Mutating a nanobody against CheD

The starting design is a 123-residue nanobody (VHH) that sits with all three CDR loops against CheD, a probable chemoreceptor glutamine deamidase from bacteria.

Target sequence: MNRIVIGVADLKISSNIEDMLITYALGSCIAVAVYDPVVKVGGLLHFMLPDSKLDLNKAKAAPAMFADTGIPLLFKSCYRLGAKKRRMIVKVAGGASSTDNSNYFRVGQKNITALRKIFWKNNVLIDGEDTGGGHNRTVSLDIFSGKVVVKNSSGVWKEL

Starting design: QVQLVESGGGLVQAGGSLRLSCAASGAPIRHLNMTWFRQAPGKEREFVAAVRRSGGSTTYLPSVKGRFTISRDNAKNTVYLQMSSLKPEDTAVYYCGGGYGYNIIDESGIDYWGQGTQVTVSS

In silico complex, binder last:
């Protein structure tokens, strides 16, 4: 089994059944996992911010940083490996916020809202979701099975 | 190749109950929305009930709601249709369908079909 790490503001795709895609330390950031079970193509995106209008130059250089540029790129990259939109299983996690801090901009909640709006506008159902709260998450996608696992900072895990 | 095989059909008196099963092979049903359709003699195939892969939400044809229950067992790779308070108008061939897409109440959203099992409800 090959572990493929996705860093912040990045995405990776795979059609190799020996691969596991994994991303760590999701605070206010969101992981988006997509999977086509027919061709066994999967992708994992770790985006930070809801809207490319916040920094248009950064969106051009690093489109995976933003929900509105990163999510389309994730799907498009999977299509190049033979995935079909109608078959895509979508799981999402992240978007935490601190309960003890004055979080004036509430980046985590803004990320959740942007993500849901993008999928709603494109007629894509979110098949599993673990968003909000106040703890960090690690997310993995196994290319062979399509299983998405979320582990929080207290060591509790669940399959989405 | 994905195969769906229905069983559990038969003859039953009005007011009776039957449980249909649909065993899947070649693909795990945890990735599929599962649907039952039926076709009475001389009529078009019609949607009966569906259960989505995510969250397990269910949808029913209005005329069977409250009488029929769809359920899934991902570990056994099987979907069920529990039918109760059966009426003569429920007489039909019942087909199991599985699909990946969002639209699961329309035949166009079904990727795999079973061969059907006959249900006959006598008055």
């Amino acid at each position: 089994m090959n572990r493929i790490v996705i860093g912040v503001a990045d995405l990776k795709i795979s059609s190799n059944i020996e691969d596991m895609l994994i991303t760590y330390a999701l605070g206010s950031c969101i992981a988006v996992a997509v999977y086509d079970p027919v061709v066994k193509v999967g992708g994992l995106l770790h985006f930070m911010l809801p809207d490319s209008k916040l920094d248009l130059n950064k969106a051009k250089a690093a489109p995976a940083m933003f929900a509105d540029t990163g999510i389309p790129l994730l799907f498009k990259s999977c299509y190049r490996l033979g995935a079909k939109k109608r078959r895509m299983i979508v799981k999402v996690a992240g978007g935490a916020s601190s309960t003890d801090n004055s979080n004036y901009f509430r980046v985590g909640q803004k990320n959740i809202t942007a993500l849901r709006k993008i999928f709603w506008k494109n007629n894509v159902l979110i098949d599993g979701e673990d968003t909000g709260g106040g703890h960090n998450r690690t997310v993995s996608l196994d290319i062979f099975s399509g299983k998405v696992v979320v582990k929080n900072s207290s060591g509790v895990w669940k399959e989405l | 190749q994905v195969q769906l095989v229905e069983s559990g059909g038969g003859l039953v008196q009005a007011g009776g109950s039957l449980r249909l099963s649909c065993a899947a092979s070649g693909a795990p049903i945890r990735h599929l929305n599962m649907t039952w359709f039926r076709q009475a003699p001389g009529k078009e195939r019609e949607f009966v009930a569906a259960v989505r892969r995510s969250g397990g939400s269910t949808t029913y044809l209005p005329s069977v709601k409250g009488r029929f229950t769809i359920s899934r067992d991902n570990a056994k790779n099987t979907v069920y249709l529990q039918m109760s308070s059966l009426k003569p108008e429920d007489t039909a061939v019942y087909y199991c369908g599985g699909g990946y897409g969002y639209n699961i109440i329309d035949e166009s959203g079904i990727d795999y079909w079973g061969q059907g099992t006959q249900v006959t409800v006598s008055s």

Residues are numbered sequentially along each chain, not by an antibody scheme. In CDR1, R30 and H31 hydrogen-bond to the backbone of target S145, and H31 also rests against target P37 and I89. In CDR2, R53 lies against target I89 and forms a salt bridge with target D127, which S54 also engages. In CDR3, Y100 covers target P37, V38 and R87, Y102 leans on target L125, and D111 pairs with target R86. All structures and binding effects here come from computation rather than measurement.

1. S54R replaces a serine that touches target D127 and hydrogen-bonds to its side chain and backbone. The variant underperforms the starting design in silico. Arginine keeps the backbone bond and reaches target G128, but the side-chain bond disappears and binder R53 loses contact with target I89. The added bulk probably disturbs a close fit, despite the complementary charge.

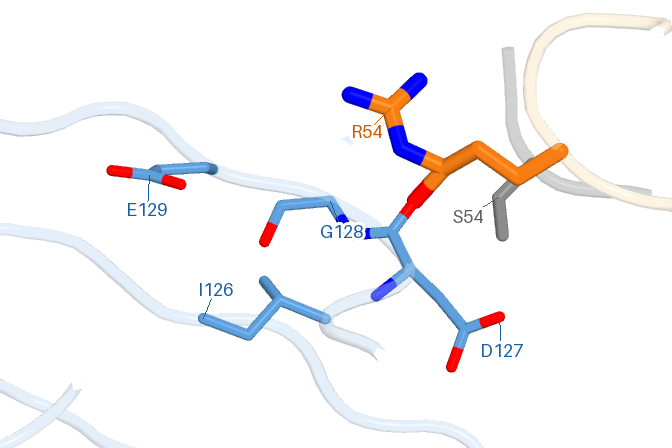
S54R beside target I126, D127, G128 and E129, with the old side chain gray, the new one orange and target residues blue. Throughout, dashed lines are the polar contacts of just the one model drawn; the text follows the consensus of the predictions, so the two can differ.

2. R30G/R52G/D111R alters the arginine bonded to target S145, another that grazes target L125, and the aspartate paired with target R86. In silico it underperforms by a wide margin, with no reliable pose. Placing a positive charge opposite target R86 is a plausible cause, though the mutations are not separated.

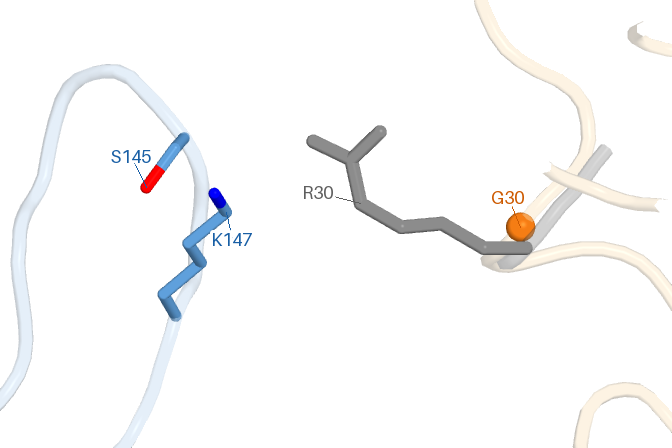
R30G near target S145 and K147, overlaid on the earlier design's pose.

3. R53P/G101A/Y102K changes the arginine at target I89 and D127, a glycine brushing target R86, and the tyrosine on target L125. This combination underperforms heavily in silico, and its placement is uncertain. Proline cannot supply the salt bridge and restricts the backbone, but either CDR3 mutation may also contribute.

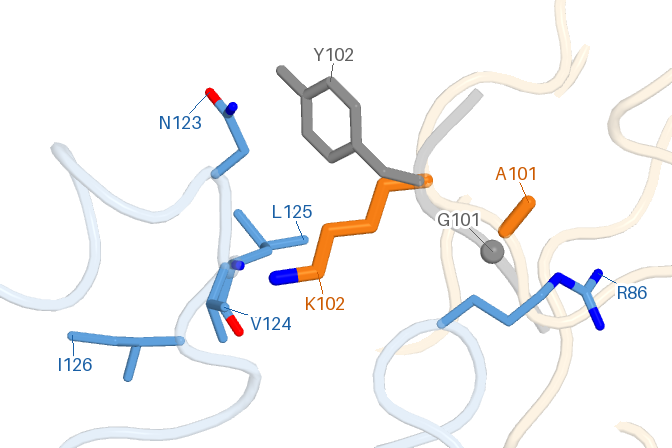
Y102K and G101A near target R86, N123 and L125, overlaid on the earlier pose.

4. H31N swaps the histidine that contacts target P37 and I89 and bonds to the backbone of target S145. It underperforms in silico. Asparagine retains both nonpolar contacts but drops the hydrogen bond, suggesting that the histidine ring has the reach and geometry to do both jobs.

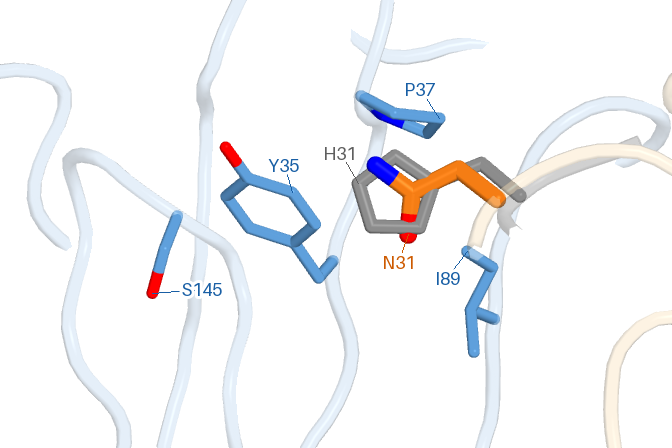
H31N among target Y35, P37, I89 and S145.

5. Y100V/D111E shrinks the residue covering target P37, V38 and R87 and lengthens the acid paired with target R86. The result is severe underperformance in silico, without a dependable binding mode. Valine likely cannot span the same surface, and glutamate may misplace the charge it preserves.

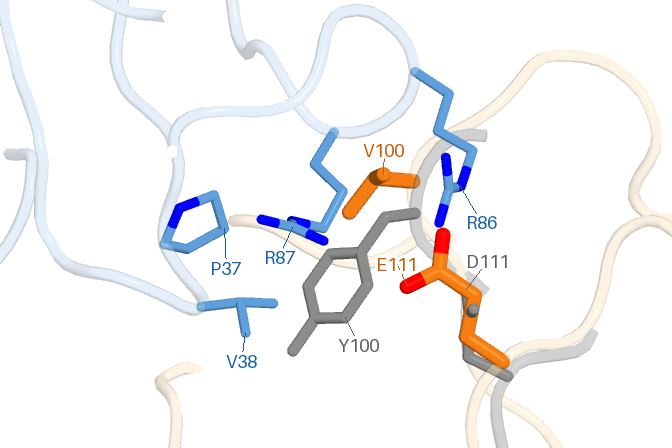
Y100V and D111E with target P37, V38, R86 and R87.

6. R30S/Y100A/G101Q acts on the bond to target S145, the ring over target P37, V38 and R87, and the glycine skimming target R86. It greatly underperforms the starting design in silico and finds no clear position. Loss of the ring is a reasonable suspect, though this step does not isolate it.

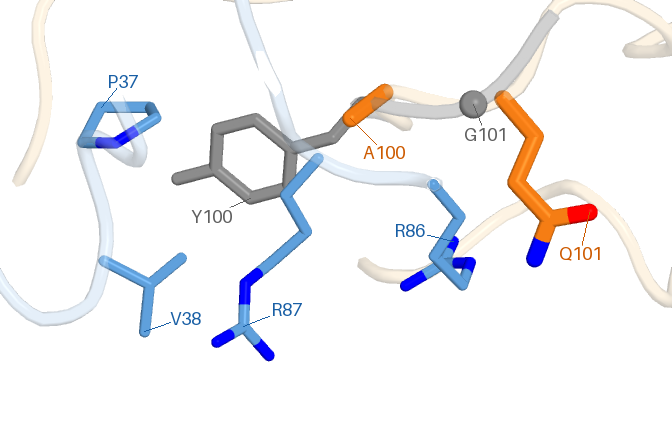
Y100A and G101Q near target P37, V38, R86 and R87, overlaid on the earlier pose.

7. Y100Q/Y112F replaces the tyrosine on target P37, V38 and R87 and another that only grazes target V38. In silico the pair underperforms sharply, leaving the pose unresolved. Because Y112F is conservative and peripheral, the exchange of a broad ring for a flexible amide at position 100 seems the likelier cause.

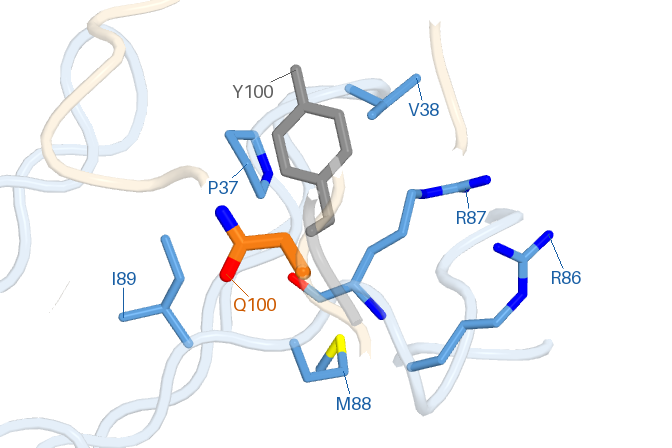
Y100Q with target P37, V38, R87 and their neighbours.

8. R53Y/Y102L substitutes the arginine at target I89 and D127 and the tyrosine on target L125. The variant underperforms markedly in silico, with no trustworthy placement. Both new side chains can make nonpolar contacts, but tyrosine cannot form a salt bridge with target D127, which may explain the loss.

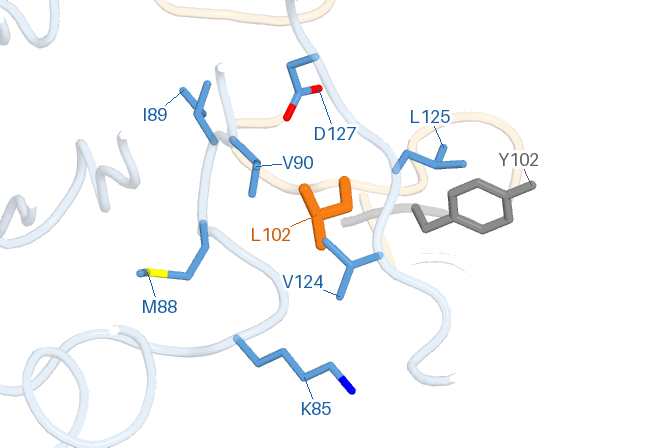
Y102L near target M88, I89, V124, L125 and D127.

9. D111G removes the side chain that forms a salt bridge with target R86. This mutation alone underperforms by a large margin in silico, and no reliable pose remains. The charge pair appears to anchor CDR3, although glycine may also loosen the loop.

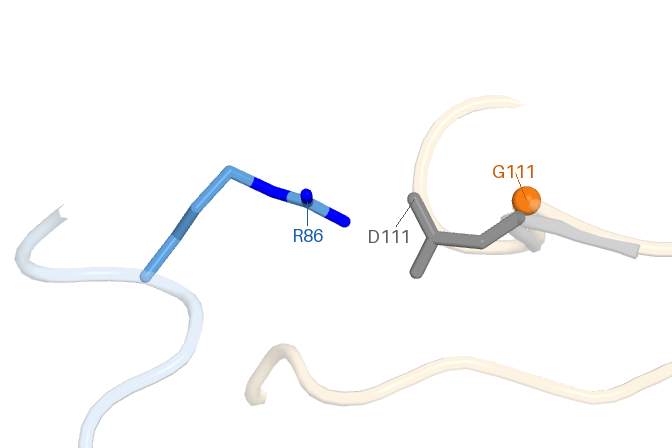
D111G opposite target R86, overlaid on the earlier pose.

10. Y102N puts a small amide in place of the ring leaning on target L125. It outperforms the starting design in silico and becomes the best design so far. N102 still contacts target L125 and adds a hydrogen bond to the backbone of target N123, the likely source of the gain.

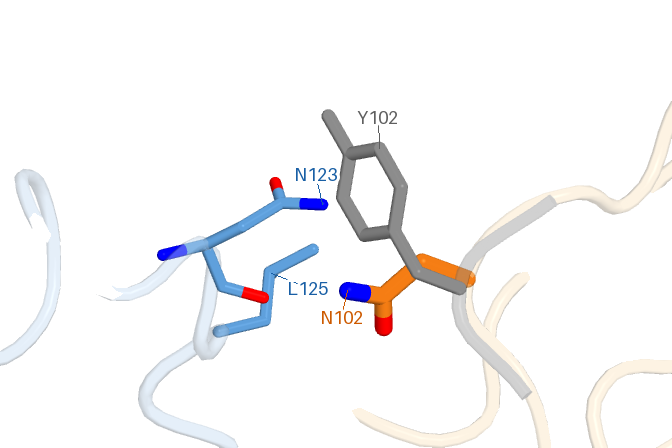
Y102N beside target N123 and L125.

11. H31K/D111Y, made on the Y102N design, replaces the histidine at target P37, I89 and S145 and the aspartate paired with target R86. It strongly underperforms the best design so far in silico and cannot be placed reliably. Losing the acid could suffice, as step 9 suggests, and the lysine may add to the cost.

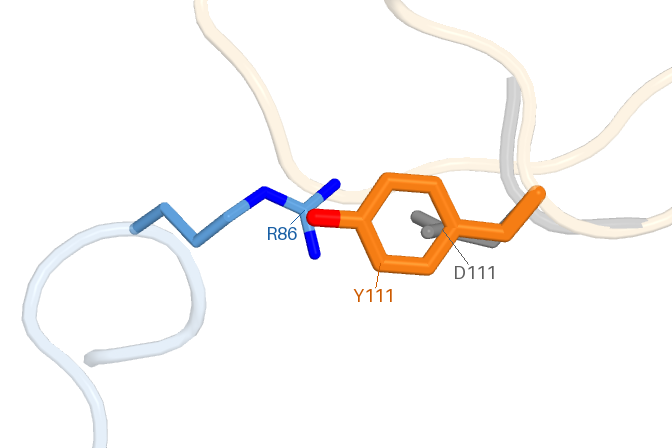
D111Y opposite target R86, overlaid on the earlier pose.

12. R30S/G109E changes the arginine bonded to the backbone of target S145 and a CDR3 glycine with no lasting target contact. In silico it outperforms the Y102N design, and both mutations are carried forward. S30 gives up the bond, while E109 forms a salt bridge with target R86. Another acid at that arginine plausibly drives the gain, but neither mutation is tested alone.

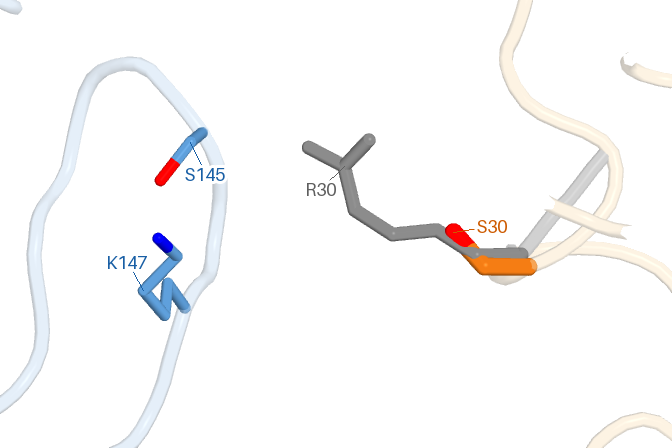
R30S near target S145 and K147.

13. R53K exchanges an arginine that now bonds to the backbone of target M88 as well as contacting target I89 and pairing with target D127. Lysine underperforms in silico. It touches target I89 and D127 but makes neither the hydrogen bond nor the salt bridge. Positive charge alone seems insufficient, probably because arginine's broad guanidinium group can serve both polar partners at once.

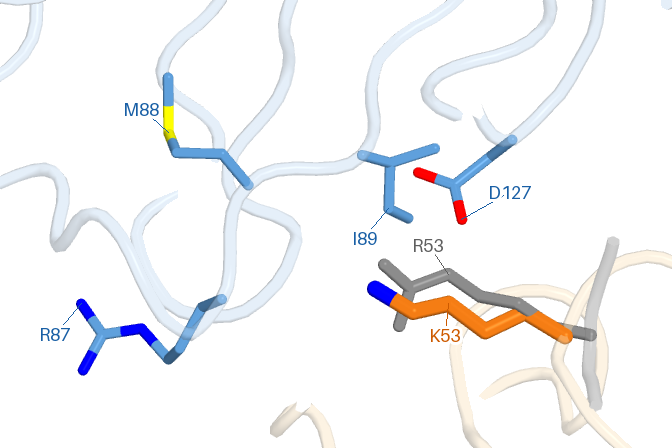
R53K among target R87, M88, I89 and D127.

14. S54K/Y112I replaces a serine that by now simply rests against target D127 and the tyrosine brushing target V38. The pair underperforms the best design so far in silico. K54 touches target D127 without gaining a salt bridge, and I112 has no persistent contact. As in step 1, a long basic residue may fit poorly at position 54, though losing the tyrosine could matter too.

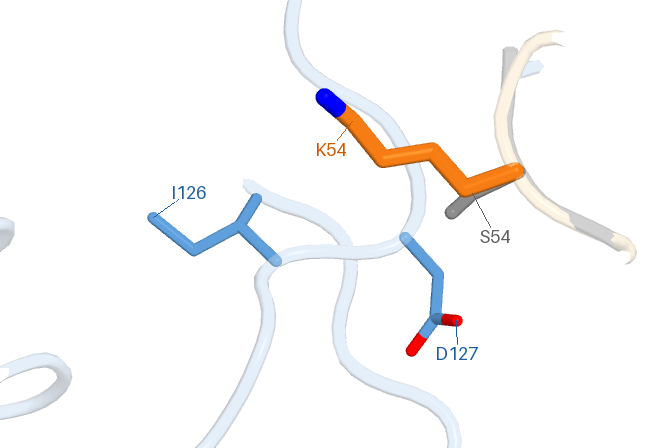
S54K beside target I126 and D127.

15. N33H/G56S/E107P changes a residue in each CDR, none in steady contact with the target. This variant outperforms the best design so far in silico, and all three mutations are kept. H33 lightly touches target D127 and binder R53 settles against that aspartate, while S56 and P107 make no lasting contact. Proline might stiffen CDR3, but the contacts do not clearly explain the gain or assign it to one mutation.

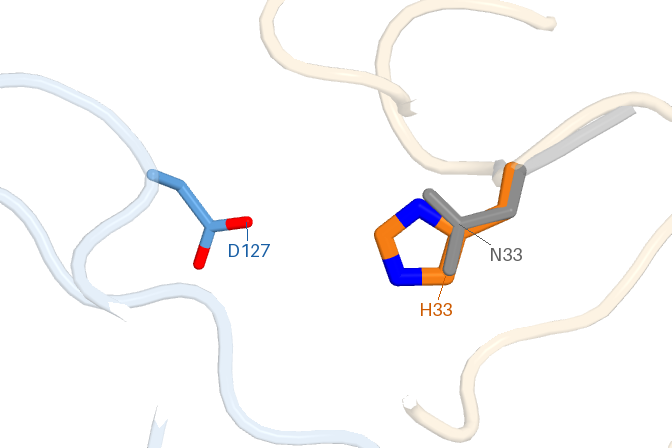
N33H near target D127.

16. R53N/N102G/E109M alters the arginine at target M88, I89 and D127, the asparagine at target N123 and L125, and the glutamate holding target R86 by a salt bridge and a backbone hydrogen bond. It underperforms drastically in silico, with no convincing pose. Removing polar anchors across the site probably leaves too little to orient the nanobody.

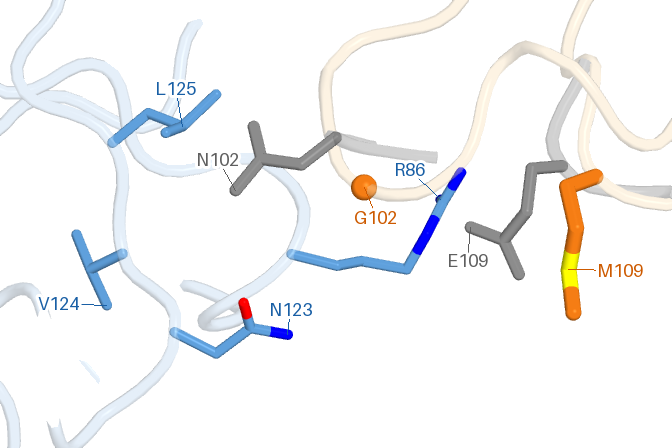
N102G and E109M near target R86, N123, V124 and L125, overlaid on the earlier pose.

17. R53H changes only the arginine engaging target M88, I89 and D127. In silico, histidine underperforms by far, and the binding mode becomes uncertain. Shorter and mostly neutral, it presumably cannot reproduce arginine's reach or its salt bridge.

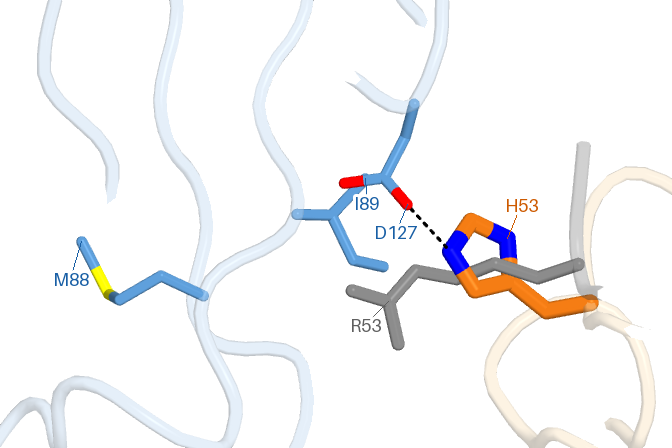
R53H with target M88, I89 and D127.

18. H31K replaces the histidine lying against target P37 and I89 and bonded to the backbone of target S145. It underperforms severely in silico, without a reliable pose. A flexible, charged chain likely suits this partly nonpolar spot less well than the compact, neutral asparagine of step 4, which stays in place.

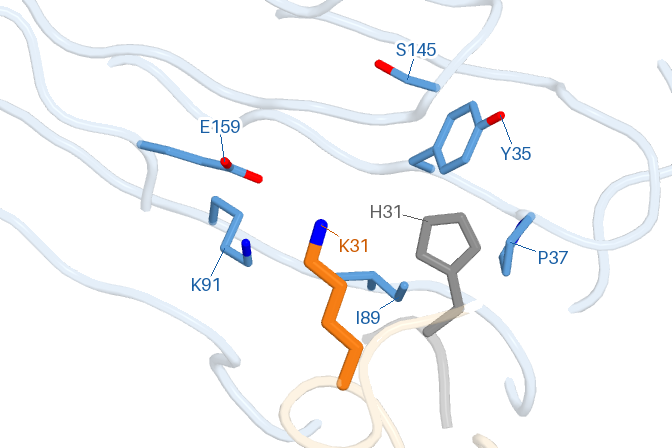
H31K among target Y35, P37, I89, K91, S145 and E159.

The overall best is the design from step 15, carrying R30S/N33H/G56S/Y102N/E107P/G109E. It far outperforms the starting design in silico, and its interface is predicted with confidence.

Final design: QVQLVESGGGLVQAGGSLRLSCAASGAPISHLHMTWFRQAPGKEREFVAAVRRSGSSTTYLPSVKGRFTISRDNAKNTVYLQMSSLKPEDTAVYYCGGGYGNNIIDPSEIDYWGQGTQVTVSS

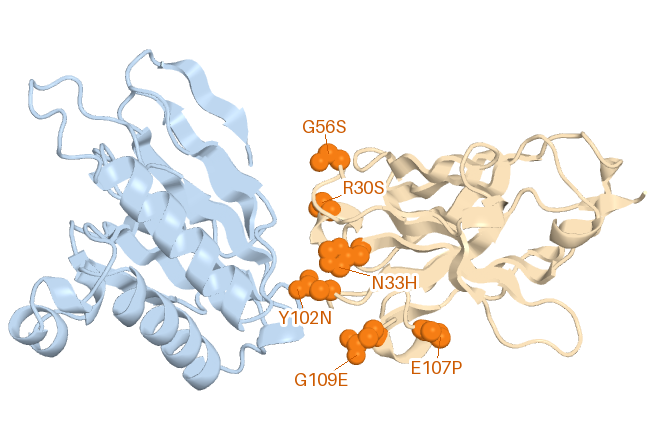
The whole final complex, with the target pale blue, the binder pale orange and side chains that differ from the start as orange spheres.

Against this face of CheD, the predictions favor charge pairs combined with rings over a nonpolar patch. Target R86 is best met by acids at binder positions 109 and 111. Target D127 calls for arginine at binder position 53, which also reaches target M88 and I89, and neither lysine nor histidine matches it. The patch around target P37, V38 and I89 favors histidine at binder position 31 and apparently tyrosine at 100, although that tyrosine is only changed alongside other residues. At binder position 102, asparagine bonds to the backbone of target N123 and shares target L125 with binder R52.

The predictions argue against removing binder D111, replacing R53, giving up the rings of H31 or Y100, or putting a long basic side chain at position 54. Binder R30 appears dispensable, at least with E109 present. Positions that begin without target contact, such as 109, can also offer room to improve predicted binding.